Fitting a Nanobody to an Enterococcus Mga Domain

How can a protein loop grip a surface that is oily in one place and charged in the next? Nonpolar side chains gain from being buried, but polar groups give up water at a cost unless they find partners. Our target, an Mga helix-turn-helix domain-containing protein from Enterococcus, poses both problems.

The target sequence: MKVVRFLDRLDNFANNRLYISYIRRFFNISKKDSLDIIEILVNLDIVEPRYKIQFSERFLPIEYDYMREIPSTIFDEELHEDIPIDFNKNVFVFFKVIANE

The starting nanobody: QVQLQESGGGLVQAGESLRLSCAASGGTFSINVMGWFRQAPGKEREFVASIDVRDGTTYAMDFVKGRFTISRDNSKNTLYLQMNSLKPEDTAVYYCAAIGLPVLSGFEELYKYWGQGTQVTVSS

Here is the predicted structure of the unmutated complex.
């Protein structure tokens, strides 16, 4: 079954990160159907939502468990300055595979 | 099947107010977040505001802060957007949308359900 093969591959993902785009490509399905699959995985405690920040075409190394943890500014080591975080443009959601289920 | 229907759009003069409504039906127990997006002519659709339907927590973009208020009537499964001090740049099609996942976000990709939109036109 494709679902069983998909779950087996989750255990081998390098960074334990699942993206909506990967599910869409793996199953060759719509965004809506991909979200339905993610909802099942969340309800089964296989994945949890996490947040990361993209600035200037790159993702910052910091990741957050909860939206409320994201500060309005983050110090960027490359620019040597604080950058403002736009909730709609800079904050991305991914799904972390839960170890030791 | 969850269905979202917007209403309340129209033509108004700058400085006036307008209240948008979004009625949700069909399996609404699976909705965790509701929100408003808008798309002006020739522009990308953009996030306006969202609300967590369980605890009432809201997020809104800075460009509408103080002018727009998102709220929800739990008894009627109806989302509202109160728009005050309207400006010509607020002219857009306004969309109601919802997230099934327990994630409060302005990220459009997470919104599974969408209404067809309602036109708001603000003349100068």
């Amino acid at each position: 079954m494709k679902v069983v093969r998909f779950l087996d591959r989750l255990d081998n993902f390098a960074n334990n990160r699942l993206y909506i785009s990967y599910i869409r490509r793996f199953f060759n399905i719509s965004k809506k159907d991909s979200l339905d699959i993610i909802e099942i995985l969340v309800n089964l405690d296989i994945v949890e939502p996490r947040y990361k920040i993209q600035f200037s075409e790159r993702f910052l190394p910091i990741e957050y468990d909860y939206m409320r943890e994201i500060p309005s500014t983050i110090f960027d080591e490359e620019l040597h300055e604080d950058i403002p975080i736009d909730f709609n443009k800079n904050v991305f959601v991914f799904f972390k595979v839960i170890a030791n289920e | 099947q969850v269905q979202l229907q917007e209403s309340g759009g129209g033509l108004v003069q700058a400085g006036e107010s307008l209240r948008l409504s979004c009625a949700a039906s069909g399996g609404t127990f699976s909705i965790n977040v509701m929100g408003w997006f808008r798309q002006a002519p020739g522009k990308e659709r953009e996030f306006v505001a969202s609300i967590d339907v369980r605890d009432g927590t809201t997020y809104a973009m800075d460009f509408v802060k103080g002018r727009f208020t998102i709220s929800r009537d739990n008894s009627k499964n109806t989302l509202y957007l109160q728009m005050n001090s309207l400006k010509p740049e607020d002219t857009a099609v306004y969309y109601c949308a919802a997230i099934g996942l327990p994630v409060l976000s302005g990220f459009e990709e997470l919104y599974k359900y969408w209404g067809q939109g309602t036109q708001v036109t603000v003349s100068s």

All structures and outcomes here come from computation, and no affinity is measured. Numbering runs sequentially along each chain, without an antibody scheme.

The binder's CDR3 loop, including positions 99 to 112, supplies most starting contacts, helped by Tyr59 in CDR2 and the framework's Phe47 and Met61. Each variant is built on and compared with the template, the best design so far.

Is the interaction likely to be reinforced by Leu101 to Ile, Pro102 to Asn, Ser105 to Thr and Phe107 to Met?

Prediction: Yes, likely reinforced, and all four enter the template. Ile101 keeps the target's Glu39, Val42 and Phe95 but loses Ile38, while Asn102 and Thr105 make only glancing contact. Met107 adds the target's Val93 to its contact with Phe92. A flexible chain may suit that nonpolar strand, though no replacement can be credited alone.

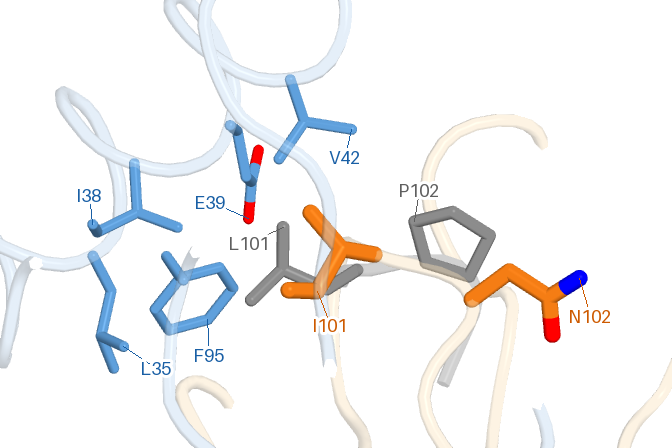
Leu101 to Ile and Pro102 to Asn near target Ile38, Glu39, Val42 and Phe95, with old side chains gray, new ones orange and target residues blue. Dashes in these pictures mark polar contacts in a single prediction; only those that persist from model to model count as bonds in the text.

Does Lys112 to Ile tend to improve or spoil binding?

Prediction: It tends to spoil it badly. Lysine lies against the target's Lys32 and Leu35 and forms salt bridges with Asp36 and Glu39. Isoleucine keeps only Leu35, so the helix's acidic face probably needs the positive charge.

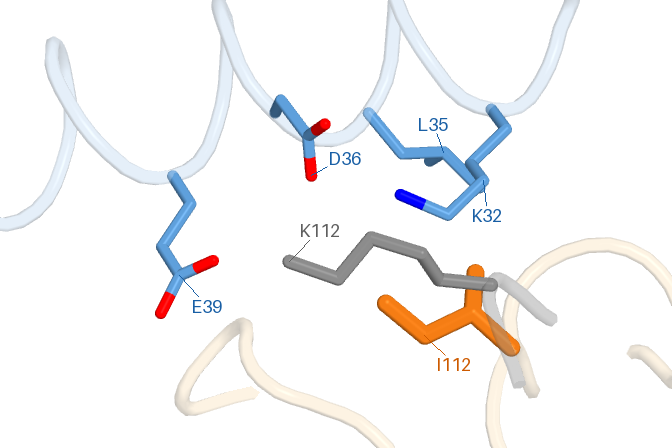
Lys112 to Ile beside target Lys32, Leu35, Asp36 and Glu39.

After Leu104 to Ile, how well does this binder bind?

Prediction: Probably better than before, so Ile104 joins the template. Both isomers pack against the target's Met67 and hydrogen-bond through their backbone to Tyr51. The binder's Met61 gains the target's Phe87, while Tyr59 loses a hydrogen bond to that residue's backbone. These contacts do not clearly explain the gain.

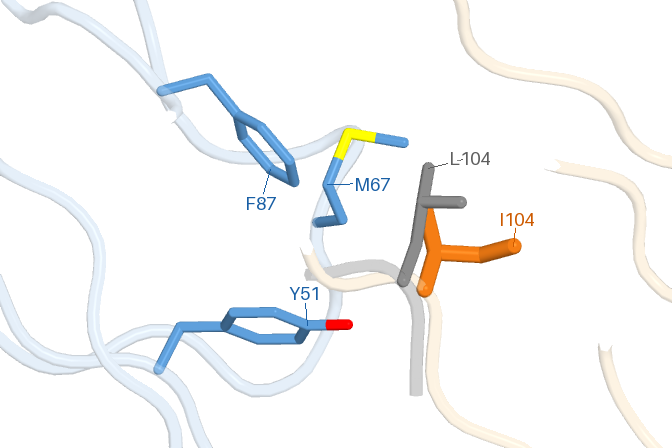
Leu104 to Ile with target Tyr51, Met67 and Phe87.

Are Ile99 to Met, Val103 to Tyr, Ile104 to Leu and Met107 to Phe likely to reinforce the interaction?

Prediction: No, they likely undermine it. Phe107 reaches more of the target, including Tyr51 and Phe87, and Tyr103 hydrogen-bonds to the backbone of target Asp65. But the binder shifts, position 104 loses its contacts, and Phe47 and Tyr59 leave the target's Phe87. Position 99 makes no lasting contact either way. Local gains may cost packing elsewhere.

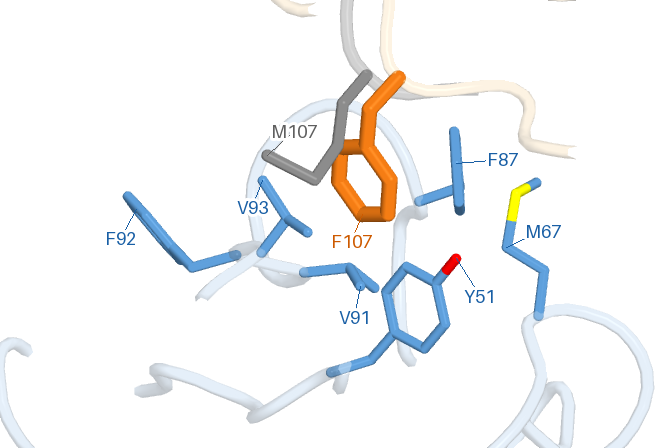
Met107 to Phe near target Tyr51, Phe87 and Phe92, with the old binder laid onto the new pose.

Would Gly100 to Ser, Glu109 to Asn, Leu110 to Phe and Tyr111 to Phe improve or spoil binding?

Prediction: They tend to spoil it. Ser100 gains a hydrogen bond to the target's Glu39 and Asn109 rests on Lys31, while positions 110 and 111 keep their partners. The binder's Ile101 trades the target's Val42 for Leu35 and Ile38, and Met61 loses Phe87. No single cause stands out.

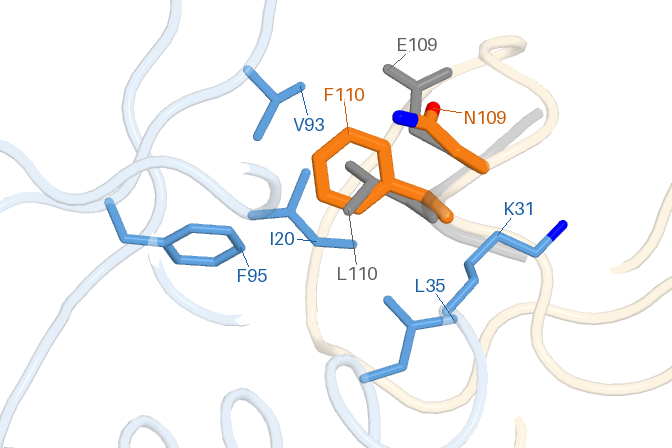
Leu110 to Phe and Glu109 to Asn near target Lys31, Val93 and Phe95.

How well does it bind after Ser30 to Tyr in CDR1, Ile104 to Leu, Gly106 to Pro and Lys112 to Asp?

Prediction: Probably far less well, with no reliable placement on the target. Aspartate puts a negative charge where lysine pairs with the target's Asp36 and Glu39, so repulsion is plausible. Proline may also restrict the loop.

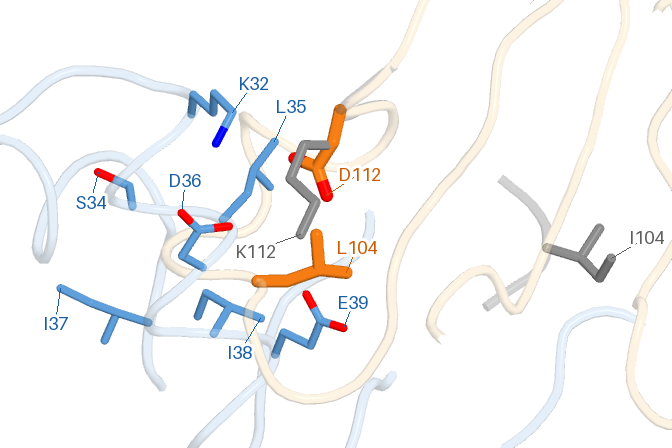
Ile104 to Leu and Lys112 to Asp, laid onto the earlier pose, with target Lys32, Asp36 and Glu39.

Is Thr57 to Ser likely to reinforce the interaction?

Prediction: No, it likely leaves it as is, and the template keeps threonine. Neither residue at this CDR2 position holds a contact with the target, so removing a methyl group probably matters little.

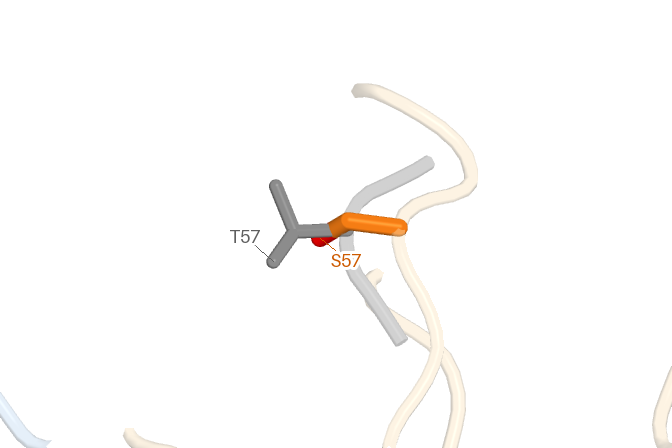
Thr57 to Ser, with no target residue near enough to draw.

Do Gly100 to Leu, Ile104 to Lys, Thr105 to Lys and Leu110 to Phe tend to help or harm binding?

Prediction: They tend to harm it greatly, leaving the binding geometry uncertain. In the template, Ile104 rests on the target's Met67 and Thr105 brushes Phe87 and Val93. Two charges may be costly in those nonpolar surroundings, though the other replacements could contribute.

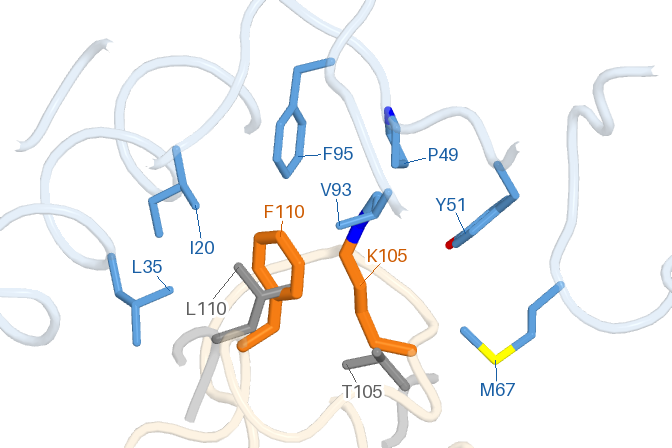
Leu110 to Phe and Thr105 to Lys near target Tyr51, Met67, Val93 and Phe95.

What becomes of binding after Ile101 to Leu, Val103 to Gly, Ile104 to Leu and Met107 to Phe?

Prediction: It is probably much weaker. Glycine gives up valine's packing on the target's Pro49, Tyr51 and Val93. Leu101 keeps only the target's Val42, and Leu104 merely grazes Tyr51 and Met67. Phe107 spreads over more residues, apparently without making up for these losses.

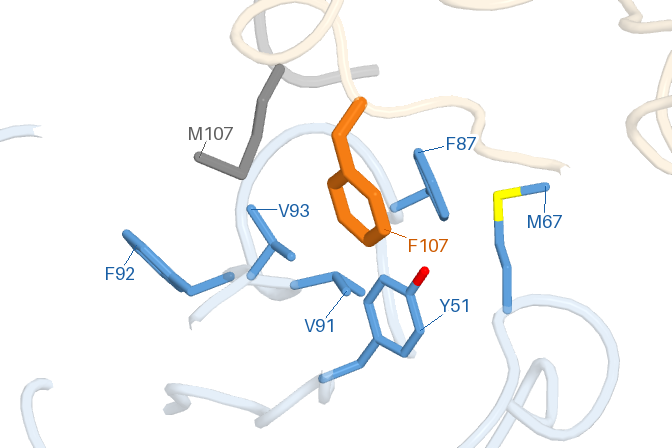
Met107 to Phe among target Tyr51, Met67, Phe87 and Val93.

Is the interaction likely to be strengthened by Gly100 to Ser, Met107 to His and Tyr111 to Arg?

Prediction: No, likely severely undermined, and no dependable complex emerges. Histidine's rigid, polar ring may fit poorly where methionine meets the target's Phe92 and Val93, but its effect cannot be separated from the other two.

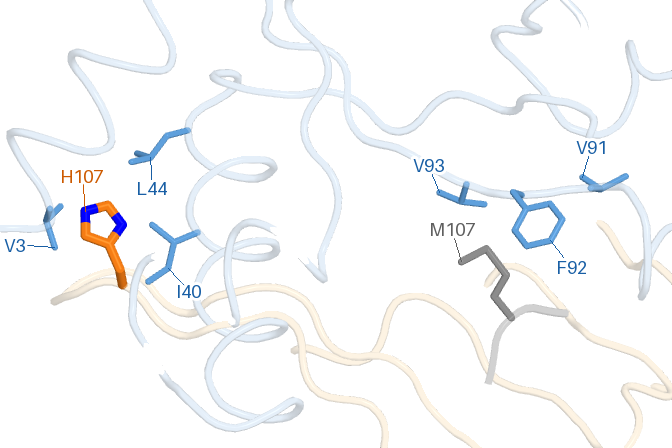
Met107 to His, laid onto the earlier pose, with target Val91, Phe92 and Val93.

Do Phe29 to Ser, Ile99 to Met and Val103 to Arg tend to improve or spoil binding?

Prediction: They tend to improve it, and the template takes all three. Arg103 keeps the target's Pro49, exchanges Tyr51 and Val93 for Val42, and forms a salt bridge with Asp45. The binder shifts, losing some packing on the target's Phe87 and Asn88, while the backbones of Gly100 and Asn102 hydrogen-bond to target Asn43. Arginine's long nonpolar stem and charged tip plausibly suit this spot, although Ser29 and Met99, which make no lasting contact, could act indirectly.

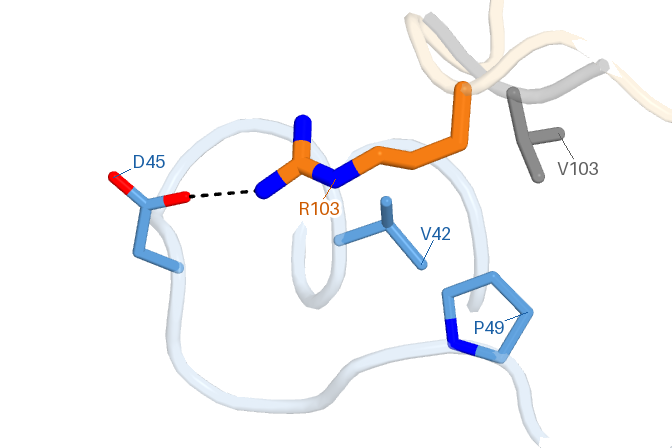
Val103 to Arg with target Val42, Asp45 and Pro49, the old binder laid onto the new pose.

After Thr105 to Ile, Glu109 to Tyr, Tyr111 to His and Lys112 to Phe, how well does it bind?

Prediction: Probably far less well, with no trustworthy pose. Isoleucine lacks the hydroxyl of Thr105, which now hydrogen-bonds to the target's Tyr51, and phenylalanine cannot reproduce the salt bridge from Lys112 to target Asp36. Either loss could matter.

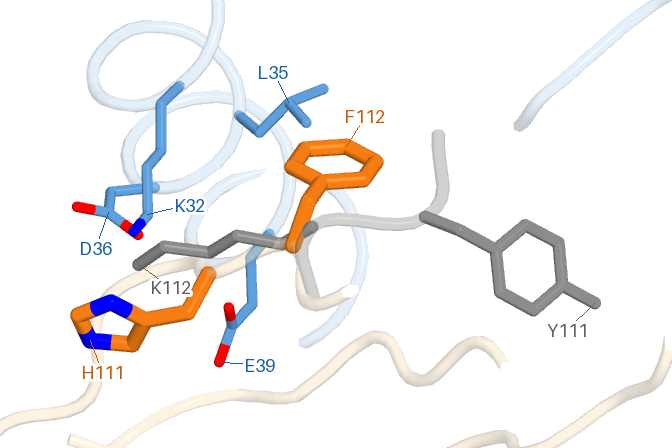
Lys112 to Phe and Tyr111 to His, laid onto the earlier pose, near target Lys32, Leu35 and Asp36.

Are Ile101 to Ser, Met107 to Tyr, Leu110 to Ile and Tyr111 to Arg likely to reinforce the interaction?

Prediction: No, they likely undermine it greatly, and the binder's position is unresolved. Small, polar serine probably cannot cover the target's Ile38 and Val42 as isoleucine does, and the packing at positions 107 and 110 may suffer too.

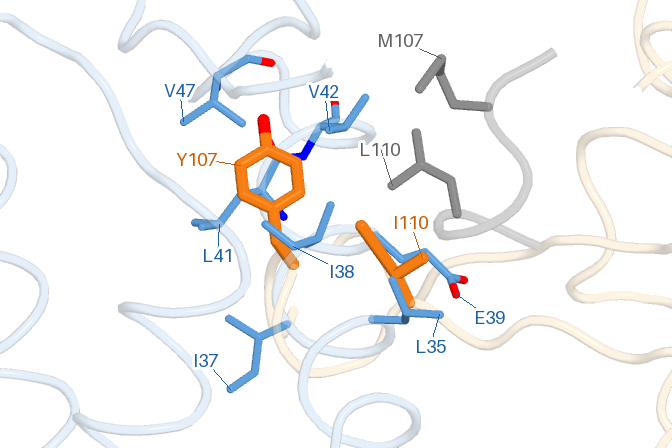
Met107 to Tyr and Leu110 to Ile, laid onto the earlier pose, with target Leu35, Ile38 and Val42.

Does Met107 to Phe, on its own, improve or spoil binding?

Prediction: It tends to spoil it. The ring keeps the target's Tyr51, Val91, Phe92 and Val93 and swaps Met67 for Phe87. Meanwhile the binder's Thr105 loses its hydrogen bond to Tyr51, and Glu109 leaves Val93. A rigid ring seems to unsettle its neighbors.

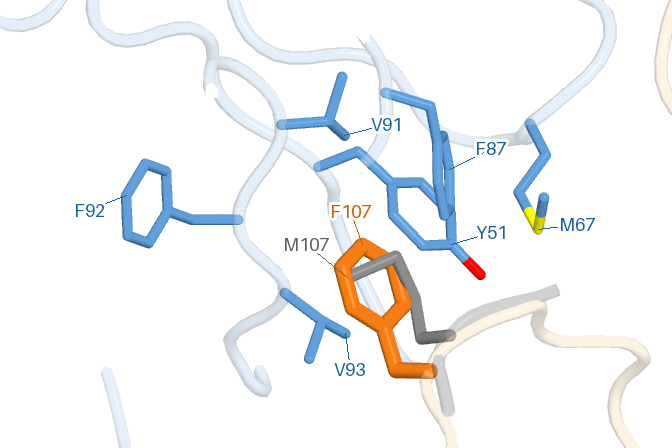
Met107 to Phe among target Tyr51, Met67, Phe87 and Val93.

How does binding fare after Tyr59 to Phe, Gly100 to Ile, Arg103 to Tyr and Tyr111 to Thr?

Prediction: Probably much worse, with no convincing arrangement of the pair. Tyr103 cannot form a salt bridge with the target's Asp45, and a branched side chain at position 100 may crowd the backbone's approach to target Asn43.

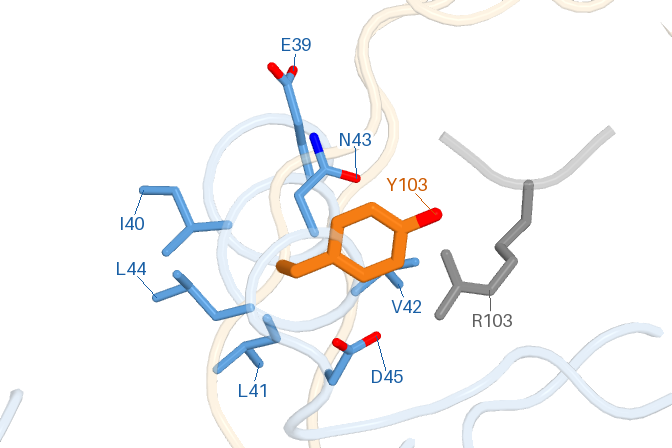
Arg103 to Tyr, laid onto the earlier pose, near target Val42, Asn43 and Asp45.

Is the interaction likely to be reinforced by Met107 to Lys?

Prediction: No, likely left as is, and methionine stays. Lysine loses some of methionine's packing but lies against the target's Phe87 and Val93 and hydrogen-bonds to the backbones of Phe87 and Val91. Those bonds may pay for the charge, suggesting that a slender, flexible chain matters more here than oiliness.

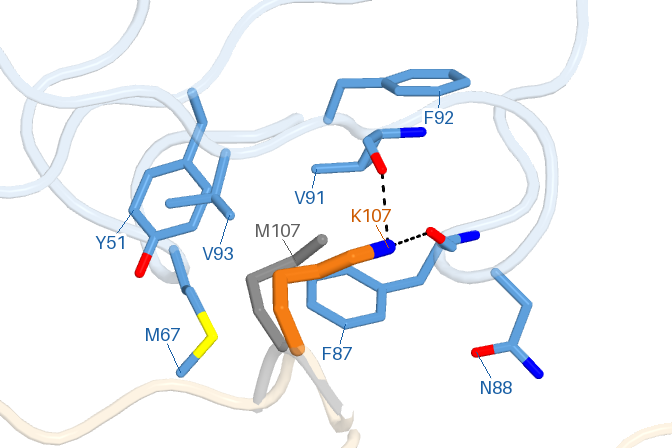
Met107 to Lys with target Phe87, Val91 and Val93.

Do Asn102 to Pro, Arg103 to Ala, Met107 to Phe and Leu110 to Phe tend to improve or spoil binding?

Prediction: They tend to spoil it. The binder shifts and loses its hydrogen bonds to the target's Asn43 and its salt bridge with Asp45. Phe107 retains only the target's Phe92. Phe110 adds Ile20 and Leu35, but the extra nonpolar contact apparently fails to compensate.

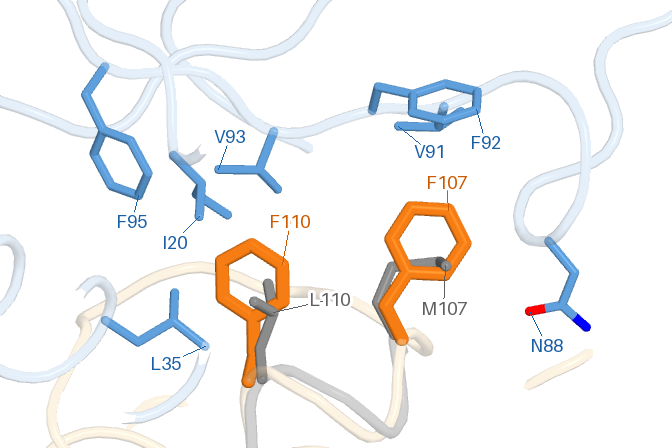
Met107 to Phe and Leu110 to Phe near target Ile20, Leu35 and Phe92, with the old binder laid onto the new pose.

After Asn102 to Asp, Thr105 to Leu, Gly106 to Asp and Glu109 to Leu, how well does this binder bind?

Prediction: Probably less well than before. In a shifted pose, Asp106 hydrogen-bonds to the target's Tyr51 and the Met67 backbone, and Leu109 trades target Ile20 for Leu35. However, Asp102 keeps only its backbone hydrogen bond to target Asn43, and Leu105 loses threonine's bond to Tyr51. Burying new negative charges may add to the cost.

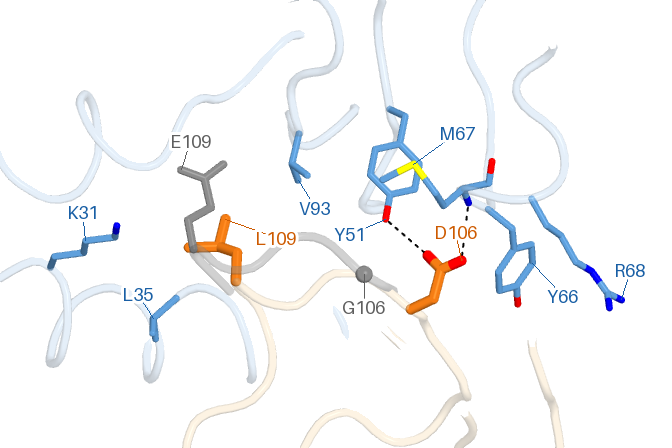
Glu109 to Leu and Gly106 to Asp near target Leu35, Tyr51 and Met67.

The best design is therefore the template carrying Ser29, Met99, Ile101, Asn102, Arg103, Ile104, Thr105 and Met107. It is predicted to bind far better than the start, with a confidently modelled interface.

Its sequence: QVQLQESGGGLVQAGESLRLSCAASGGTSSINVMGWFRQAPGKEREFVASIDVRDGTTYAMDFVKGRFTISRDNSKNTLYLQMNSLKPEDTAVYYCAAMGINRITGMEELYKYWGQGTQVTVSS

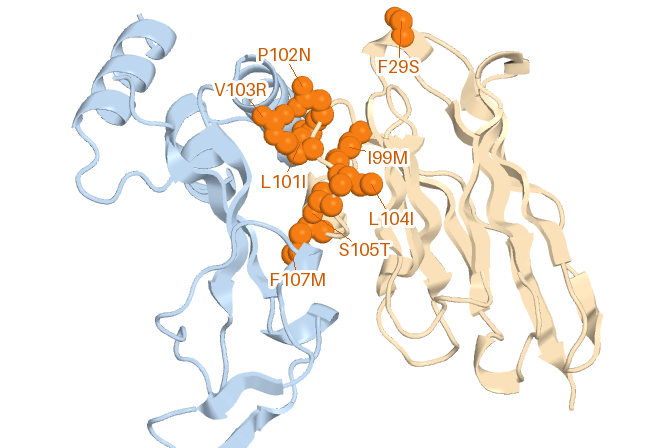
The final complex, with the target pale blue, the binder pale orange and side chains that differ from the start as orange spheres.

So what does this target want? The predictions favor nonpolar packing flanked by positive charges: Lys112 facing the target's Asp36 and, with less direct evidence, Arg103 facing Asp45. They favor Ile101 against the target's Ile38 and Val42, Leu110 against Val93 and Phe95, isoleucine over leucine at 104, and a flexible methionine or lysine at 107. The binder's Gly100 and Asn102 supply hydrogen bonds to the target's Asn43, and Thr105 supplies one to Tyr51. Outside CDR3, Tyr59 covers the target's Met67 and Arg68, and Met61 covers Phe87.

The predictions argue most directly against removing the charge at 112 or putting phenylalanine at 107. Replacing Gly100 or Leu110 also fares poorly, though only ever in company with other replacements. Above all, they discourage enlarging one residue's contacts at the expense of its neighbors' fit.